The target was a DUF6894 family protein from an unclassified Sphingomonas. Its site lay where a helix met neighbouring strands, with loops along the rim.

The target sequence: MPRYHLHIYNHTGETLDQEGSEYSDIGIARAKAIAGIRSFLSAEVLEGKVDLRGYLDIADDDGTVLERIDFHDAVKIHDI

The starting design, a helical minibinder of 77 residues: MSERERLRAELERMRAEMRREVRDLLRRRGVRDVMTQSAYFLQVNALIARAEASGDLDALQRRFEELLDEIEVALQQ

The two are predicted to dock like this:
């Protein structure tokens, strides 16, 4: 199975997925990434904040970024 | 080395240690999910950034202990 690395970045720094994980295709890796972004933002909501200035890169073993997922695109924010 | 540089060096050491403690806690509780770990690592990053701005290392330690307690509660699911 292909190996993907899910690297997260925001204004406070980065969290690199150095080991990576095997997924049968990038679509599964993407679903995992979106769920993780939502979990992080959910924890921020409990602190009374949401900072959408972040993104996640899905990369291969060579370090090539295959897809970038902005936090803004992982959720829908409705304002008044 | 300036006082600001000393603070940054200390905060980098603390960040690494705090991330290690989070990873070890998750592993002890059987959690291997990379996104769960990364989400908590981002919260550690945020705590470190607040401490860099404030210079308040006691508050950093207190907030980190609160984070560990929250992780324990969340893992009781």
């Amino acid at each position: 199975m292909p190996r993907y690395h899910l690297h997260i970045y925001n204004h406070t720094g980065e969290t690199l997925d150095q080991e990576g994980s095997e997924y049968s295709d990038i679509g599964i890796a993407r679903a995992k990434a979106i769920a993780g972004i939502r979990s992080f933002l959910s924890a921020e909501v409990l602190e009374g904040k949401v900072d959408l200035r972040g993104y996640l890169d899905i990369a291969d073993d060579d370090g090539t970024v295959l897809e970038r997922i902005d936090f803004h695109d992982a959720v829908k924010i409705h304002d008044i | 080395m300036s006082e600001r540089e000393r603070l940054r060096a200390e905060l980098e050491r603390m960040r690494a240690e705090m991330r290690r403690e989070v990873r070890d806690l998750l592993r002890r509780r059987g959690v291997r999910d990379v996104m769960t770990q990364s989400a908590y690592f981002l919260q550690v990053n945020a705590l470190i950034a607040r401490a860099e701005a404030s210079g308040d290392l006691d508050a950093l330690q207190r907030r980190f202990e609160e984070l560990l307690d929250e992780i324990e509660v969340a893992l009781q699911q």

Every structure and every effect on binding described here was predicted by computer, and none was measured.

The binder mainly presented its second helix to the target. Each round made one or two replacements in the parent, the best binder up to that point.

The first round was Ser38Leu + Ala46His. Ser38 had rested against target Thr15, while Ala46 grazed target Thr12. The variant ranked lower, and it could not be placed reliably on the target. Extra bulk may have crowded the interface at either position.

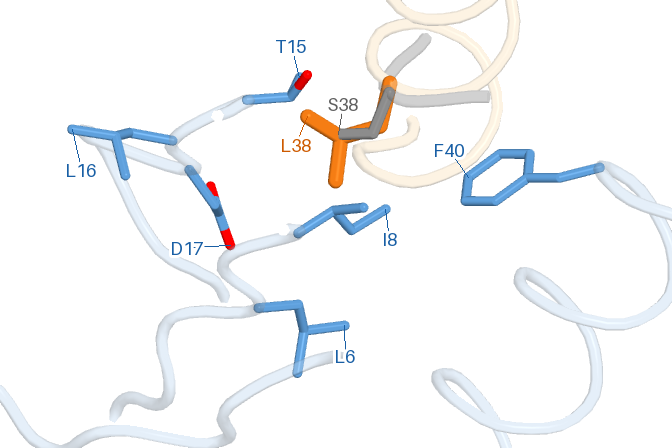
Ser38Leu near target Ile8, Thr15 and Asp17, with the old side chain gray, the new one orange and target residues blue. The close-ups each come from a single predicted structure, whose polar contacts are dashed; the text goes by what most predictions agree on, which may be fewer bonds.

Next came Val34Ile + Ala39Val, where Val34 had touched target Asp17 and Ala39 target Phe40. Predicted affinity increased, and this became the parent. Ile34 kept the same partner, while Val39 reached target Gly36 and Ser39 as well as Phe40. Fuller packing against the target helix may have helped, though neither replacement was tried alone.

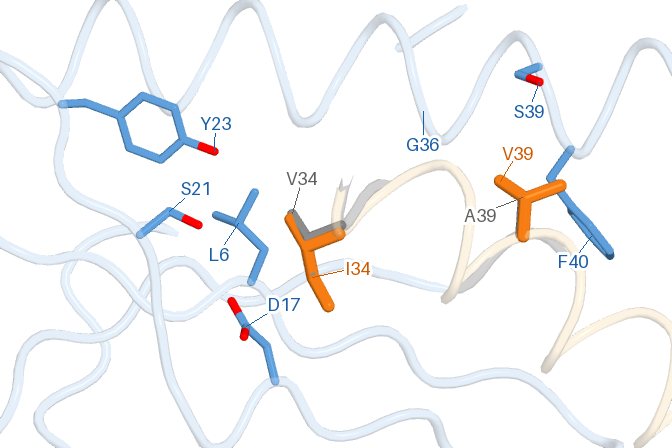
Val34Ile + Ala39Val with target Asp17, Gly36, Ser39 and Phe40.

Round three, Asp33Glu + Leu42Tyr, changed a loop aspartate that formed a salt bridge with target Lys32 and a helix leucine that lay against target Ile8 and Phe40. The pair was predicted to be very damaging. No dependable bound arrangement emerged, perhaps because tyrosine was too large and polar for the leucine's place.

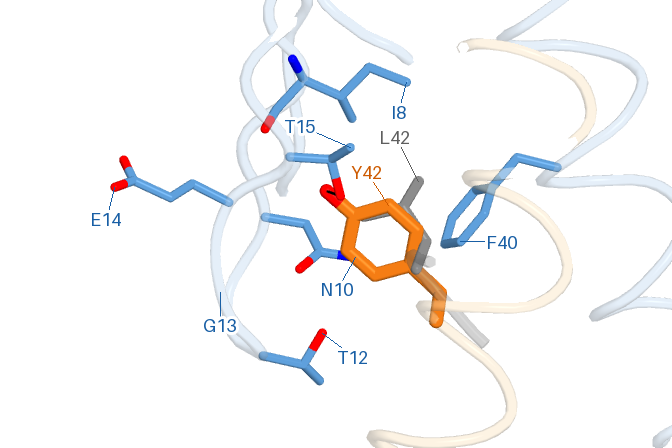
Leu42Tyr with target Ile8, Asn10 and Phe40.

Leu42Gln then changed only that leucine beside target Ile8 and Phe40. It ranked far lower, again without a convincing complex. Since glutamine is close to leucine in size, the likely cost was setting a polar amide against hydrophobic side chains.

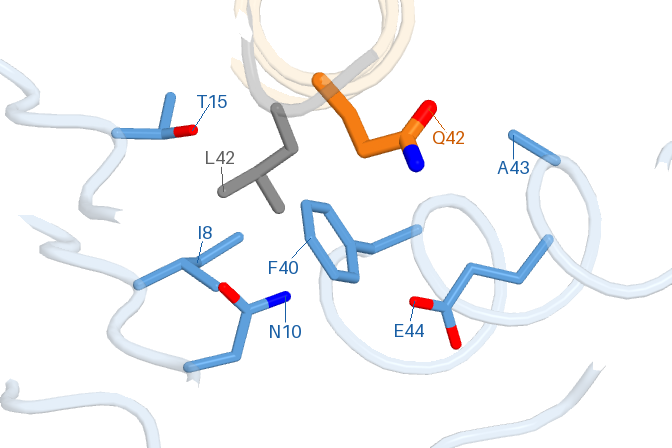
Leu42Gln with target Ile8, Thr15 and Phe40.

In round five, Ile34Thr replaced the isoleucine leaning on target Asp17 at the start of the binder's second helix. The modelled interaction got stronger, and the replacement was kept. Thr34 hydrogen-bonded to target Asp17 and Ser21, added a backbone bond to that serine, and touched target Glu19. A hydroxyl apparently suited this polar rim better than hydrocarbon did. Further along, binder Gln43 met target Ala43, while binder Asn45 and Ala49 lost their packing against target Thr12.

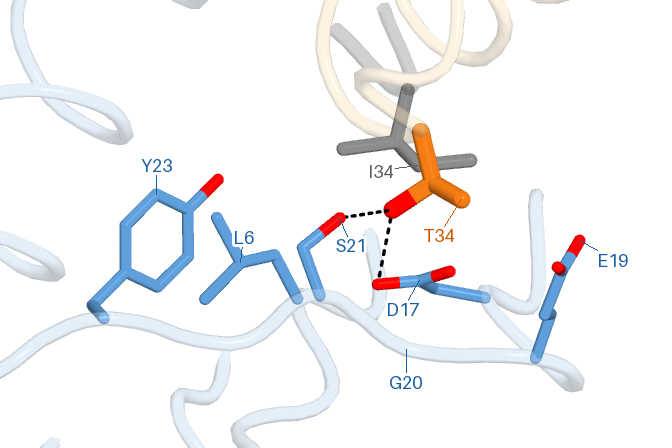
Ile34Thr with target Asp17, Glu19 and Ser21.

Ser38Asp + Ala49Ser followed. Ser38 had only brushed target Leu6, Ile8 and Thr15, as Ala49 had target Thr12. Predicted affinity decreased sharply, and the binder's placement became uncertain. A carboxylate near hydrophobic residues and the target's own Asp17 was a plausible cause, although Ser49 could have contributed.

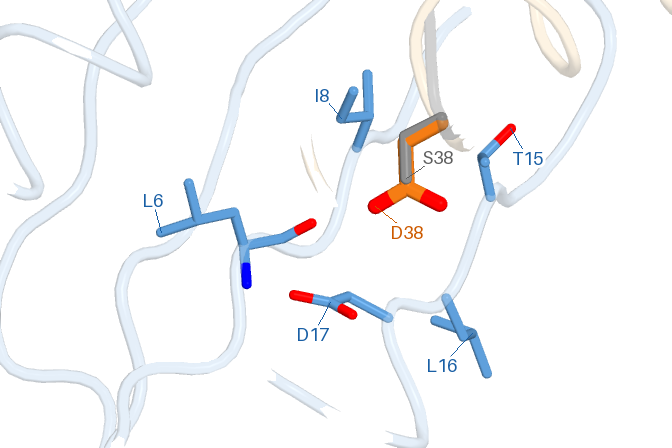
Ser38Asp, overlaid on the parent's pose, with target Leu6, Ile8 and Asp17.

Round seven combined Met35Phe + Leu42Gln. Met35 had nestled among target Leu6, Ile8, Lys32, Gly36 and Leu56, and Leu42 against target Ile8 and Phe40. The combination was predicted to impair binding severely. Phe35 kept the methionine's neighbours and added target Ala33, while Gln42 retained its packing and hydrogen-bonded to target Asn10, Thr12 and Thr15. Given round four, suspicion fell on the glutamine, whose bonds may not have repaid the cost of taking an amide out of water.

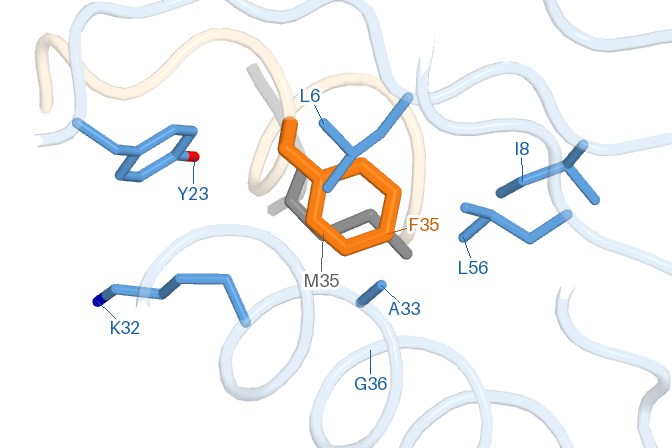
Met35Phe with target Leu6, Lys32, Ala33 and Leu56.

Gln37Glu + Ala46Arg altered a glutamine with no regular partner and an alanine just within reach of target Glu44. The modelled interaction got much weaker. Arg46 did form salt bridges with target Glu44 and Glu47, but binder Arg19 lost a hydrogen bond to target Thr15, and binder Gln43 left target Ala43. The long arginine may have shifted the helix, or the new glutamate may have been unwelcome near an acidic target.

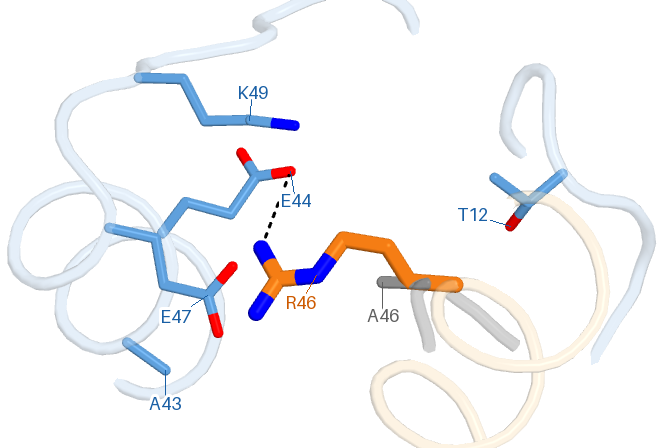
Ala46Arg with target Glu44, Glu47 and Lys49.

Round nine was Met35Phe + Ser38Thr. Met35 still sat in its pocket between the target's helix and strands, and Ser38 skimmed target Leu6, Ile8 and Thr15. This variant ranked higher and took over as parent. Phe35 again added target Ala33, and Thr38 settled against target Ile8, Thr15 and Asp17. Binder Thr34 gained a bond to the backbone of target Gly20, though binder Val39 lost target Ser39 and Phe40. Modest enlargement probably filled the site better, but the credit belonged to the pair.

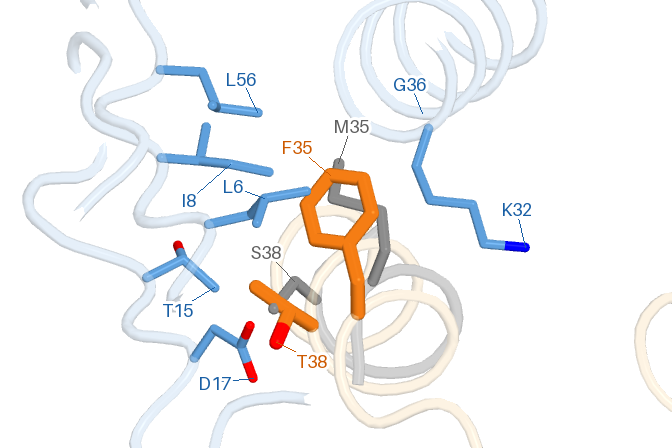
Met35Phe + Ser38Thr with target Leu6, Ile8, Thr15 and Leu56.

In Arg19Lys + Ala46Ser, the arginine on the binder's first helix by then had no lasting contact, and the alanine lay against target Phe40. The pair was predicted to be advantageous, and both were carried forward. Ser46 stayed on that phenylalanine and hydrogen-bonded to target Glu44. As Lys19 found no steady partner, the small hydroxyl seemed the likelier contributor.

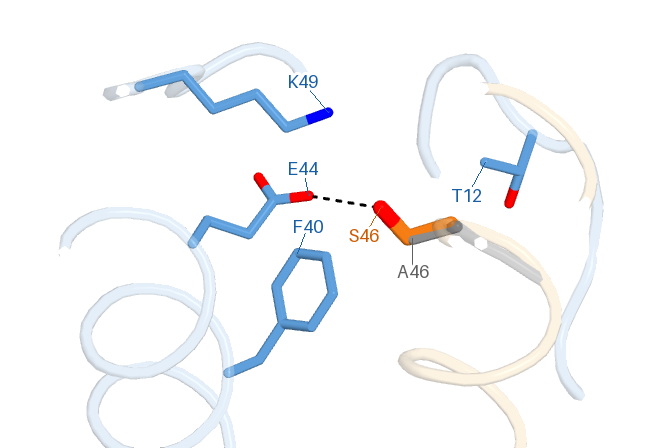
Ala46Ser with target Phe40 and Glu44.

Round eleven brought Thr38Tyr + Asn45His. Thr38 had contacted target Ile8, Thr15 and Asp17, while Asn45 touched target Thr12 and hydrogen-bonded to target Thr15. A large decrease in predicted affinity followed. Tyr38 gave up target Ile8 for Leu16 and Glu19, His45 lacked the asparagine's bond, and binder Thr34 lost its bond to target Asp17. The ring was probably too big for the threonine's niche, though either replacement could have hurt.

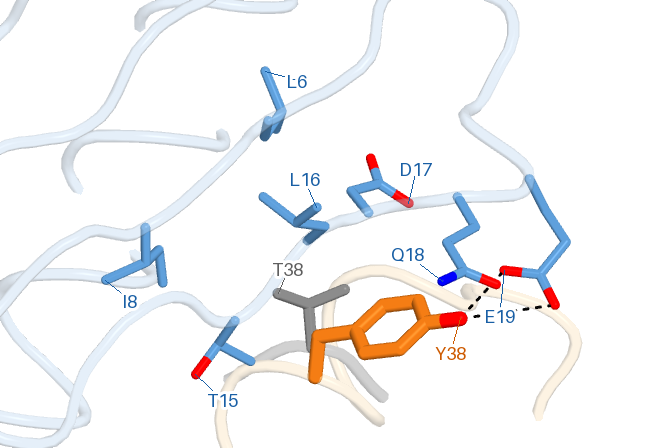
Thr38Tyr with target Ile8, Leu16, Asp17 and Glu19.

Then came Asp33Ser + Phe35Met. Asp33 had been hydrogen-bonded to target Tyr23, and Phe35 had filled the pocket. The variant ranked far below the parent. Ser33 only grazed target Ser21 and Tyr23, and Met35 kept just target Leu6, Gly36 and Leu56. Both the missing bond and the looser fit could have mattered.

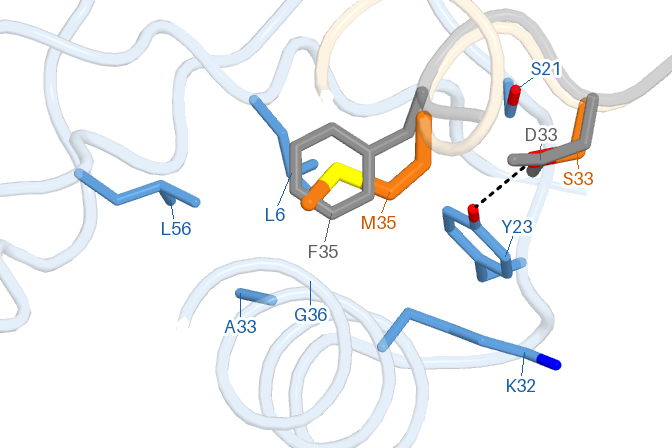
Asp33Ser + Phe35Met with target Leu6, Tyr23 and Leu56.

Round thirteen, Arg32Asn + Phe35Arg, changed a loop arginine in faint contact with target Ser21 along with the pocket phenylalanine. It was predicted to impair binding greatly, and no trustworthy complex was obtained. Burying a charge beside target Leu6 and Leu56 was the likeliest problem.

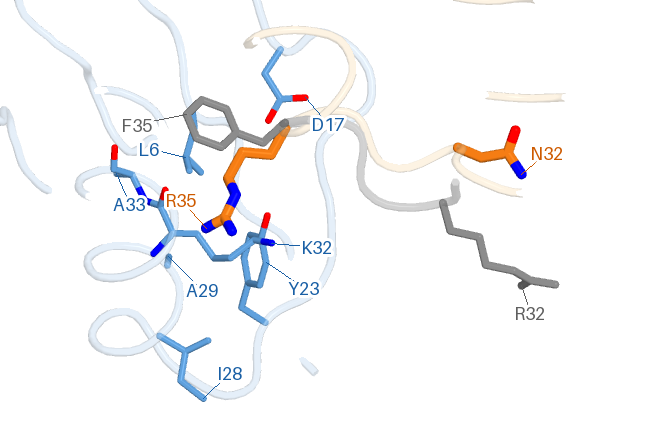
Arg32Asn + Phe35Arg, overlaid on the parent's pose, with target Leu6, Tyr23 and Lys32.

Leu42Lys replaced the leucine lying against target Ile8, Thr15 and Phe40. The modelled interaction became far weaker. Lys42 kept those neighbours and hydrogen-bonded to target Asn10, Thr12 and the backbone of Gly13, but binder Asn45 and Ser46 lost packing. As with glutamine, new bonds apparently could not compensate for a polar group in a largely hydrophobic spot.

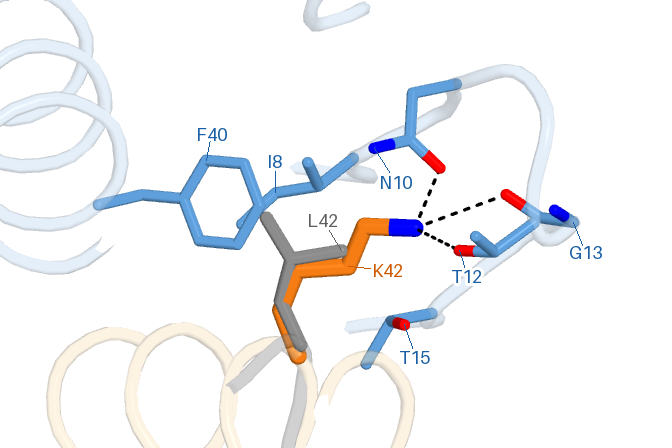
Leu42Lys with target Ile8, Asn10, Thr12 and Phe40.

Round fifteen was Asp33Trp + Arg50Trp. Asp33 had its bond to target Tyr23, while Arg50 sat near the like charge of target Lys49. Predicted affinity decreased. Trp33 merely brushed target Ser21, Trp50 made no consistent contact, and binder Thr34 lost its backbone bond to that serine. Any relief from repulsion seemed outweighed by the lost hydrogen bonds.

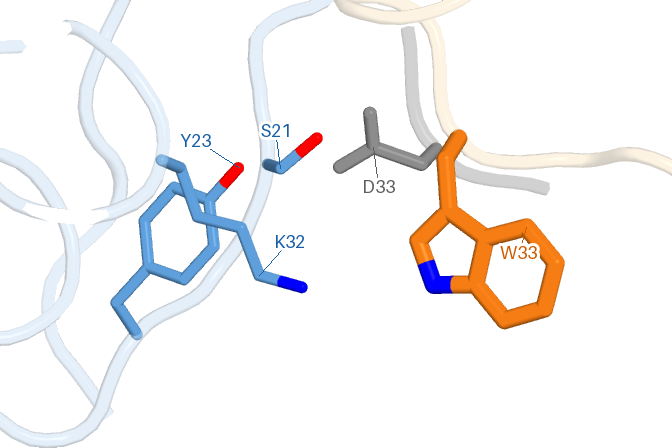
Asp33Trp with target Ser21, Tyr23 and Lys32.

Phe35Glu exchanged the ring held among target Leu6, Ile8, Lys32, Ala33, Gly36 and Leu56 for an acid. This was predicted to be highly damaging, and it left no reliable binding geometry. The pocket presumably offered a carboxylate little in return for shedding its water.

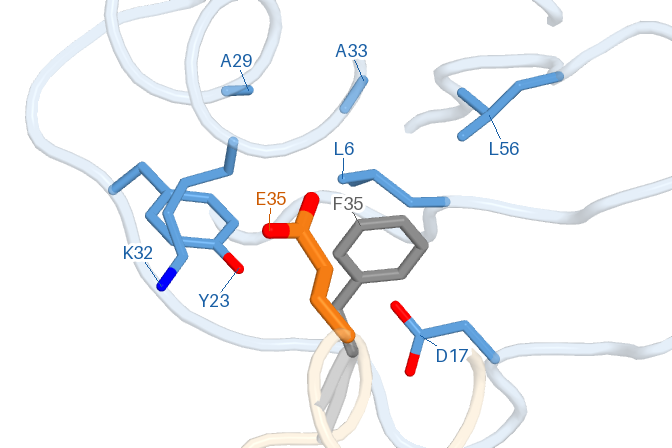
Phe35Glu, overlaid on the parent's pose, with target Leu6, Lys32 and Leu56.

Round seventeen, Phe35Leu + Leu42Phe, swapped the pocket ring with the leucine on target Ile8, Thr15 and Phe40. It ranked much lower. Leu35 no longer reached target Ile8, Gly36 or Leu56. Phe42 added target Asn10 and Phe71, but binder Ser46 lost hold of target Phe40 and Glu44. Both replacements were hydrophobic, which suggested that size and shape mattered too.

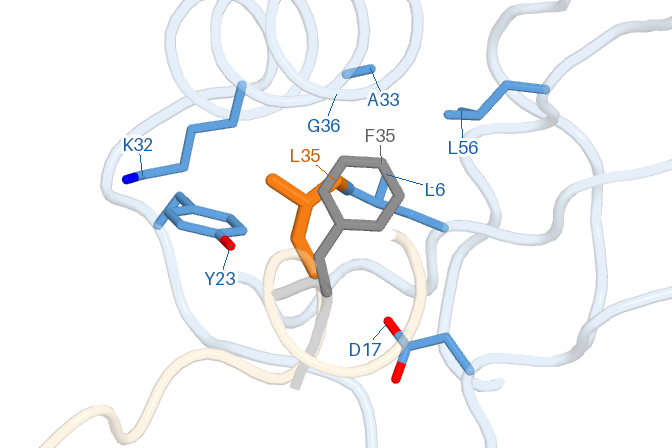
Phe35Leu with target Leu6, Gly36 and Leu56.

The best design was therefore the parent from round ten, carrying Arg19Lys + Val34Thr + Met35Phe + Ser38Thr + Ala39Val + Ala46Ser. It ranked far higher than the start, and its interface was predicted with confidence.

Its sequence: MSERERLRAELERMRAEMKREVRDLLRRRGVRDTFTQTVYFLQVNSLIARAEASGDLDALQRRFEELLDEIEVALQQ

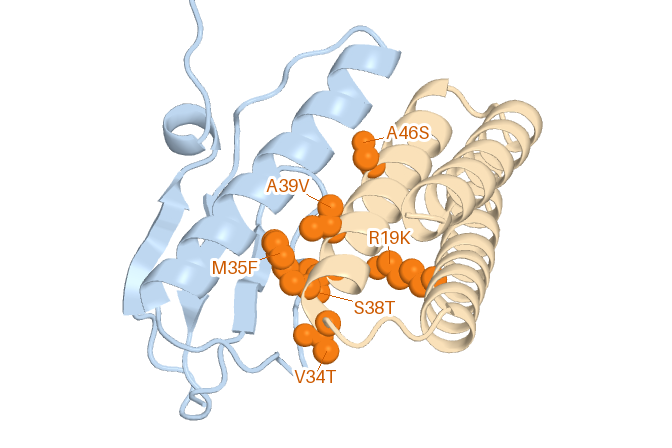
The final complex, with the target pale blue, the binder pale orange and side chains that differ from the start as orange spheres.

The predictions favored a binder helix with two hydrophobic anchors: phenylalanine at 35, in the pocket lined by target Leu6, Ile8 and Leu56, and leucine at 42, against target Ile8 and Phe40. Around them they favored small hydroxyl-bearing side chains, with binder Thr34 bonding to target Asp17 and Ser21, binder Thr38 fitting against target Ile8 and Thr15, and binder Ser46 bonding to target Glu44. Of those three, only Thr34 was tested alone. Binder Asp33, Val39, Asn45 and Arg63 added contacts with target Tyr23, Gly36, Thr15 and Glu47, respectively.

The predictions disfavored charge at binder position 35 and polar or charged residues at 42. Judging from paired replacements, they also disfavored smaller side chains at 35, rings at 42, bulk at 38 or 46, an acid at 38 and the loss of Asp33. Extra hydrogen bonds or salt bridges were not enough in themselves, and seemed to raise predicted affinity only when the side chain also suited the size and polarity of its surroundings.